User: The target is a BadM/Rrf2 family transcriptional regulator from Pseudomonadota: MRLTSFSDFSLRLLLYAAQHPDRLITIEEAATAYDISRTHLTKVANHLTRTGFMKAVRGRSGGLLLARPPETIRLGEVLRTTEPDFAIVECFGDLEACNLSASCRLRGVISDALASFLDTMDRHTVSDLVASPAEPAARTAA

The starting design is a 64-residue minibinder: SEEALERLGIRIMVEIFDKSEEEIERILRRVAKDERFVKAFRLFIELEGDEEYRRIFERVLAEQ

Backbone model:
């Protein structure tokens, strides 16, 4: 199973901000740190700001910060806003009746599996991902 | 529902997020043929303030 690039970059930006709790961060510095395009991170930041995970501060000394303490930002909350398939039944546009096919039962099994995945992600926060500044070189080692 | 409409907008965005502008236009021309998809993507652009996608989508809609 693979998260989308949008989800991956969203979690990385949240992590980067959590690693610098005493200052605003910029799109430019996060893009450089992760080797991600500034255009992609700008879209990610817009989304995280709209959904209440980050705040943007305007002005020449502006930047981004977490809107909530990182220990209150559950990973499952974030993924529900960045992975559209996690919250949407695949009845896109043309299916009004799931009882017409065996796929309704399959969706039930998949829905249960997804719920278990999100339960696991809900038990972890952005804070759980942050390495302490005092920890030896354990960050990004993998 | 409005929640479903917001999710549909995110689905469209995720599909085009890592595509070239040419591919984005092609996908958005398909979006433009379905009123629900148009509504969803307009809502997404409005909520996110995405000027790049707004410019491209307005151009595609003008072709219709």

Where do they meet?

Reply: On a mostly helical face of the target. From the binder's first helix, I10, M13 and V14 cover a patch around target F6 and P84, R7 touches target A87, and R11 pairs with target D85. Binder F17 sits among target S5, F6, F9, H40, K43 and V44. Binder L47 and E48 meet target R50, with E48 also reaching target H47, while binder D50, E52 and Y53 surround target K43.

All structures and binding effects here are computed predictions, not measurements.

User: What does V14T do?

Reply: It is predicted to leave binding about the same. Binder V14 touches target T4, F6 and P84, whereas threonine, similar in shape but more polar, keeps only P84. The lost contacts apparently cost little, and the starting design remains the running best.

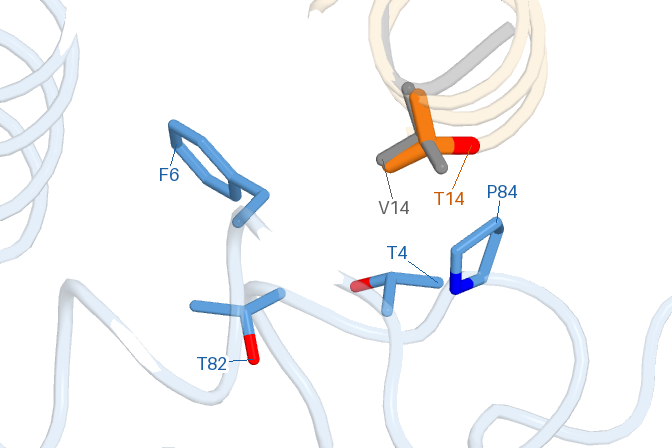
V14T, with the old side chain gray, the new one orange, and target T4, F6, T82 and P84 blue. These views use one predicted model apiece and draw its polar contacts as dashes; some don't hold up in repeat predictions, and the text doesn't count them.

User: And E52F, in the fourth helix?

Reply: This mutation is predicted to diminish binding, so E52 stays. The glutamate forms a salt bridge with target K43, which phenylalanine cannot do. That may explain the loss, but the mutant cannot be placed reliably on the target.

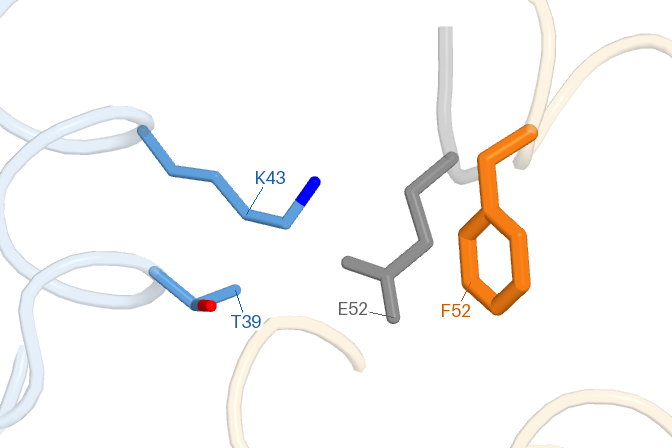
E52F beside target T39 and K43.

User: What about I10L?

Reply: It is predicted to boost binding greatly. Isoleucine touches target P84, while leucine reaches T82 as well. Elsewhere, binder E6 gains a salt bridge with target R50, and binder R7 settles against P84. Moving the side chain's branch farther from the backbone probably lets the first helix fit better. This mutant becomes the running best.

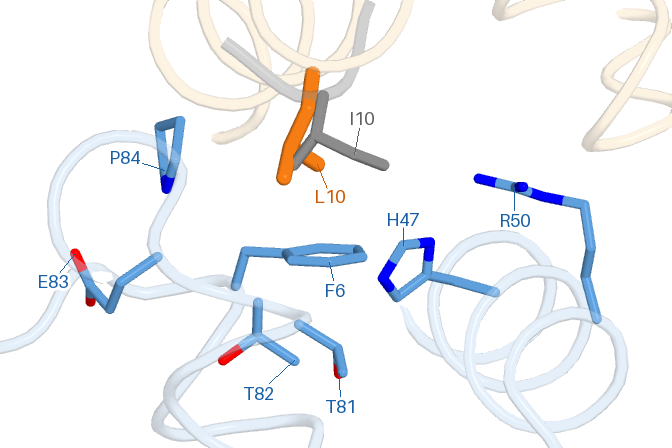
I10L among target F6, H47, R50, T81, T82, E83 and P84.

User: How does Y53W fare on that background?

Reply: Predicted binding diminishes sharply, and Y53 is retained. Either ring lies against target K43, but the mutant loses the new contacts of binder E6 and R7, along with the hydrogen bond from binder F17's backbone to target H40. The bulkier ring may shift how the whole binder sits.

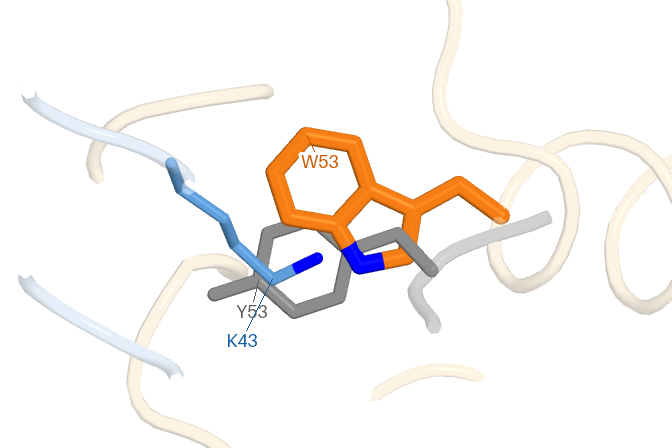
Y53W beside target K43.

User: What happens with F37A+E46K?

Reply: Together they are predicted to boost binding, and both join the running best. Neither third-helix position touches the target consistently, before or after, and binder E6 loses its bridge to target R50. The contacts don't explain the gain, and neither mutation can be credited alone.

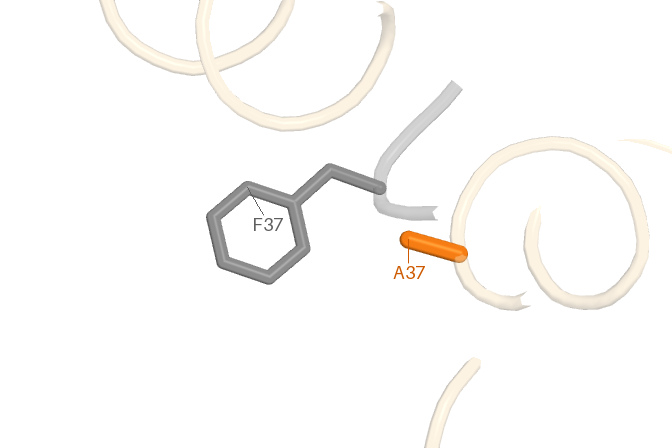
F37A, with no target residue near enough to draw.

User: And M13Y, in the first helix?

Reply: M13Y is predicted to boost binding and is carried forward. Like methionine, tyrosine rests against target F6, and an aromatic ring may suit that aromatic neighbor better. Binder E6 regains target R50, and binder R7 picks up target I88 while losing a hydrogen bond to the P84 backbone. Binder E48 gives up its packing against target R50 and its bond to the backbone of target H47, so the gain accompanies a wider rearrangement.

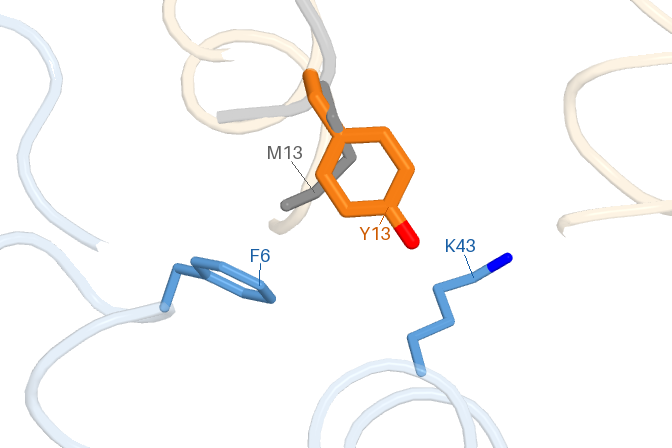
M13Y near target F6 and K43.

User: What does D50E do?

Reply: It is predicted to diminish binding greatly. This loop residue keeps its salt bridge with target K43 and even adds packing against it, so the contacts don't account for the loss. The shorter aspartate may better suit the loop's shape, and it stays.

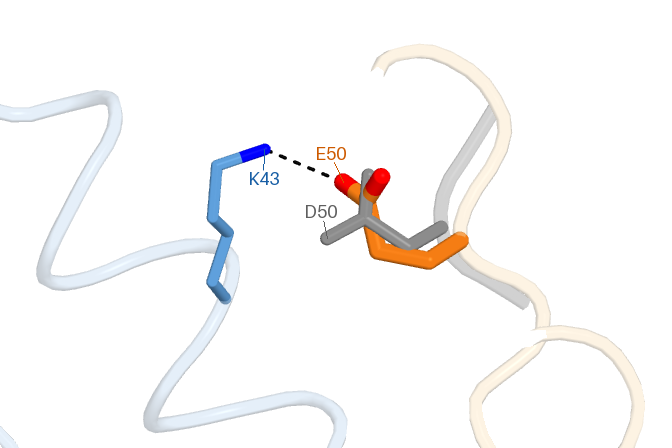
D50E beside target K43.

User: How about L10I+Y13M?

Reply: Restoring these starting residues greatly diminishes predicted binding. Binder position 10 keeps target P84 but loses T82, while position 13 still touches target F6. Binder R7 leaves target I88, and binder E48 bonds to the backbone of target H47 instead of its side chain. This agrees with the earlier single mutants, and L10 and Y13 remain.

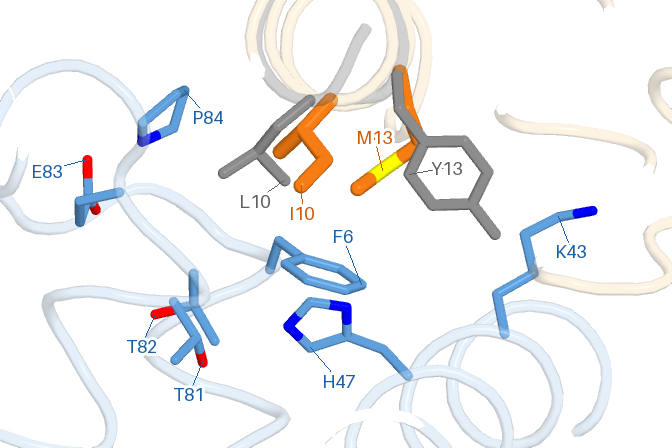
L10I+Y13M with target F6, K43, H47, T81, T82, E83 and P84.

User: And E6M+L10K?

Reply: The pair is predicted to diminish binding severely and is set aside. Methionine gives up the salt bridge to target R50 and finds no lasting partner. Lysine keeps target P84 and trades packing against T82 for hydrogen bonds to the backbone of target R80, T81 and E83, while binder R7 loses target I88. Those bonds may not repay the cost of partly burying a charge, though either mutation could be responsible.

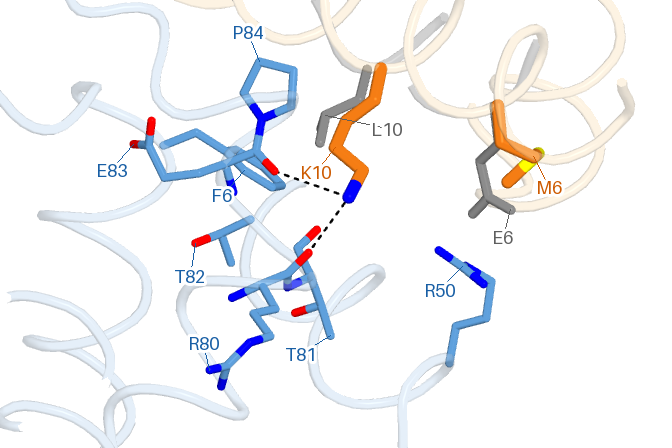
E6M+L10K with target F6, R50, R80, T81, T82, E83 and P84.

User: What comes of Y53E?

Reply: Modelled binding diminishes greatly, so tyrosine stays. Glutamate replaces the ring's packing against target K43 with a salt bridge. Binder E48 gains packing against target R50, but binder E6 loses R50, binder R7 loses target I88, and binder F17 loses its backbone bond to target H40. Taken with Y53W, this suggests that tyrosine's particular fit matters more than added bulk or complementary charge.

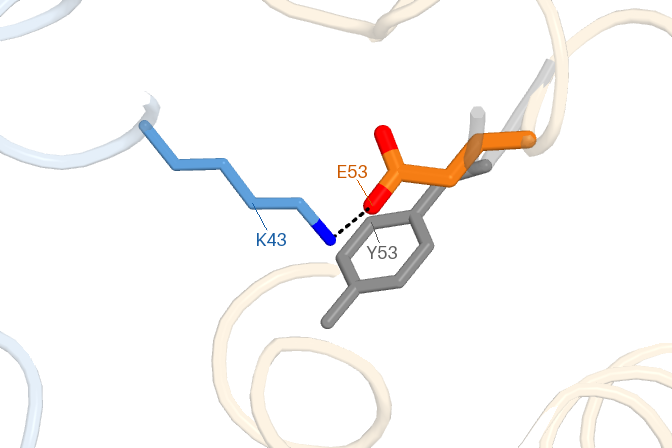
Y53E beside target K43.

User: What about F17E?

Reply: It is predicted to diminish binding drastically and is not kept. Phenylalanine fills the pocket lined by target F6, F9, V44 and their neighbors, whereas the mutant has no dependable placement. A charged carboxylate is probably a poor match for those nonpolar walls.

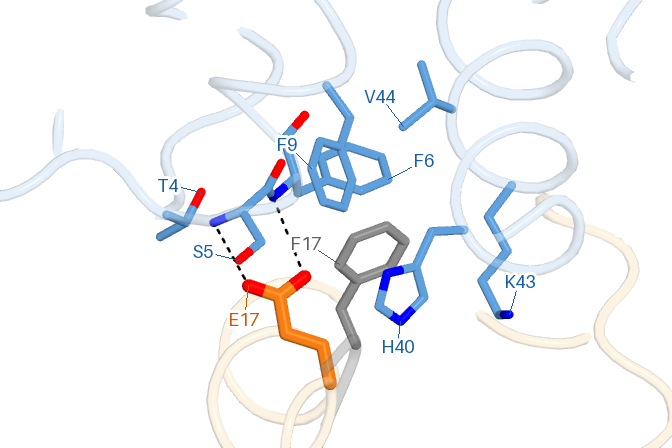
F17E among target T4, S5, F6, F9, H40, K43 and V44.

User: And F17A+D18P?

Reply: Predicted binding again diminishes greatly, leaving the running best unchanged. Alanine removes the pocket-filling ring, and proline replaces a loop aspartate that touches and hydrogen-bonds to target S5. How this mutant would sit is uncertain, and an emptied pocket, a constrained backbone or both could be the cause.

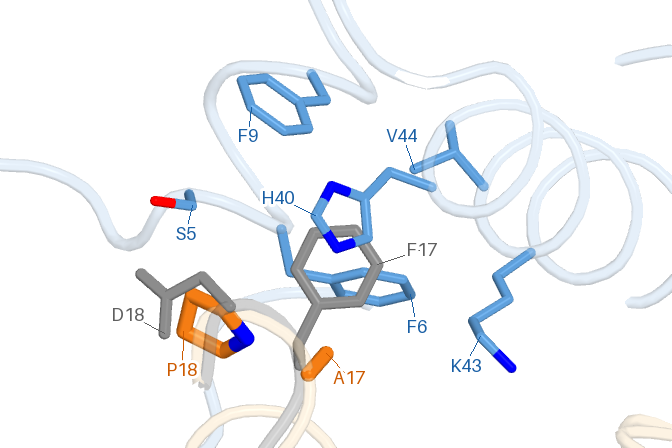
F17A+D18P laid onto the earlier design's pose, with target S5, F6, F9, H40, K43 and V44.

User: How does V14L compare?

Reply: It is predicted to diminish binding, so valine stays. Leucine keeps target F6 and P84 but loses T4. Binder F17 also loses target V44, and binder D18 lets go of target S5. Since threonine is tolerated on the starting design, this position seems to prefer a small side chain that branches near the backbone.

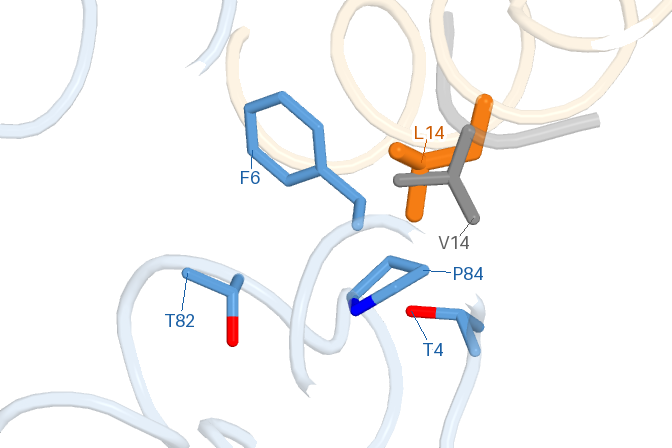
V14L with target T4, F6, T82 and P84.

User: What does F17Y+E48H do?

Reply: This mutant is predicted to diminish binding greatly and is dropped. Tyrosine keeps the pocket contacts and adds a hydrogen bond to the backbone of target H40. Histidine still bonds to target H47, touches R50 and bonds through its backbone to target N46, while binder Y13 gains target K43. However, the salt bridges from binder E48 and E6 to R50 disappear. That loss or a crowded hydroxyl in the pocket could matter, and the pair doesn't separate them.

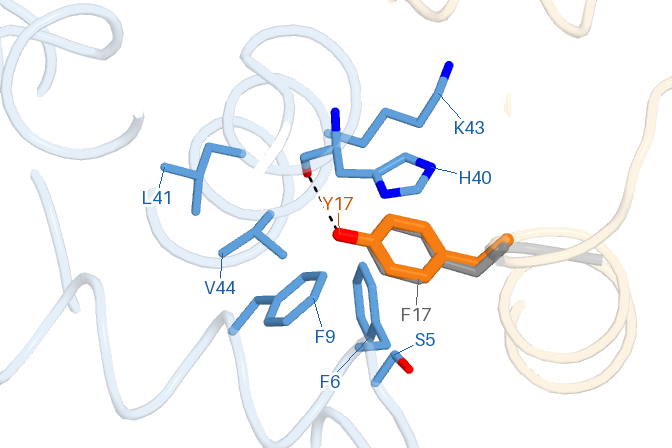
F17Y among target S5, F6, F9, H40, L41, K43 and V44.

User: And F17W?

Reply: Binding is predicted to diminish, so F17 remains. Tryptophan touches the same pocket residues and adds a hydrogen bond to target S5, but binder D18 loses its hold on that serine. The larger ring seems to fit at its neighbor's expense.

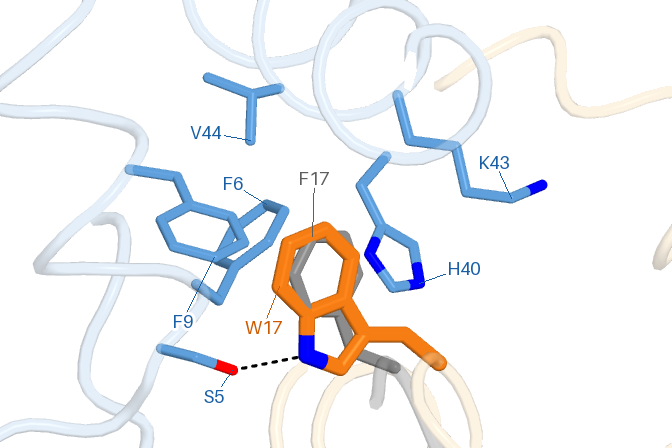
F17W among target S5, F6, F9, H40, K43 and V44.

User: What about K39E?

Reply: Predicted binding is essentially unchanged. Neither lysine nor glutamate makes a persistent target contact from this third-helix position, which may be why reversing the charge matters little. The running best keeps K39.

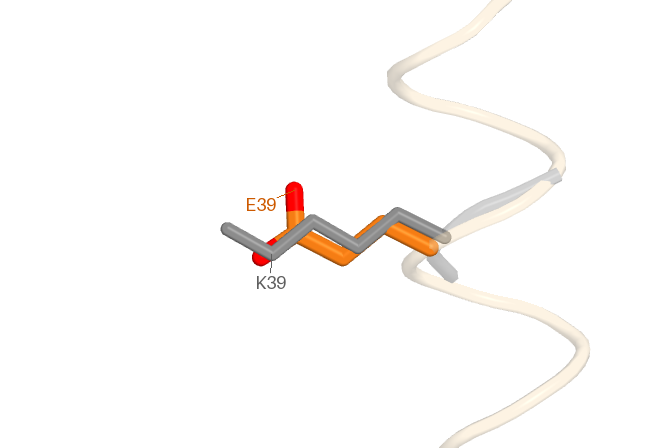
K39E, with no target residue near enough to draw.

User: Which design comes out best overall?

Reply: The one carrying I10L+M13Y+F37A+E46K, which has a confidently modelled interface and is predicted to bind far better than the start: SEEALERLGLRIYVEIFDKSEEEIERILRRVAKDERAVKAFRLFIKLEGDEEYRRIFERVLAEQ

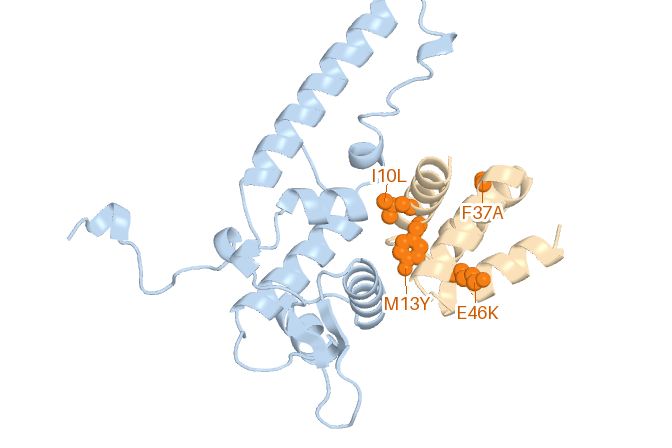
The whole final complex, with the target pale blue, the binder pale orange, and side chains that differ from the start as orange spheres.

User: What does this target want from a binder?

Reply: The predictions favor a closely fitted, largely nonpolar face on the first helix. That means binder F17 in the pocket by target F6, F9 and V44, leucine at 10 against target T82 and P84, tyrosine at 13 against target F6, and a compact residue such as valine at 14.

Around that face, the favored design pairs binder E6 and E48 with target R50, binder R11 with target D85, and binder D18 with target S5, although none of these is mutated alone. Target K43 is best met by binder D50, E52 and Y53. Away from the interface, F37A+E46K is favored as a pair, for unclear reasons.

The predictions argue against charge or extra bulk at binder 17 and 53, a larger residue at 14, a longer acid at 50, an aromatic in place of E52, and possibly lysine at 10. They favor preserving fit over simply adding hydrogen bonds or salt bridges, since several mutants gain such a bond and still lose predicted binding.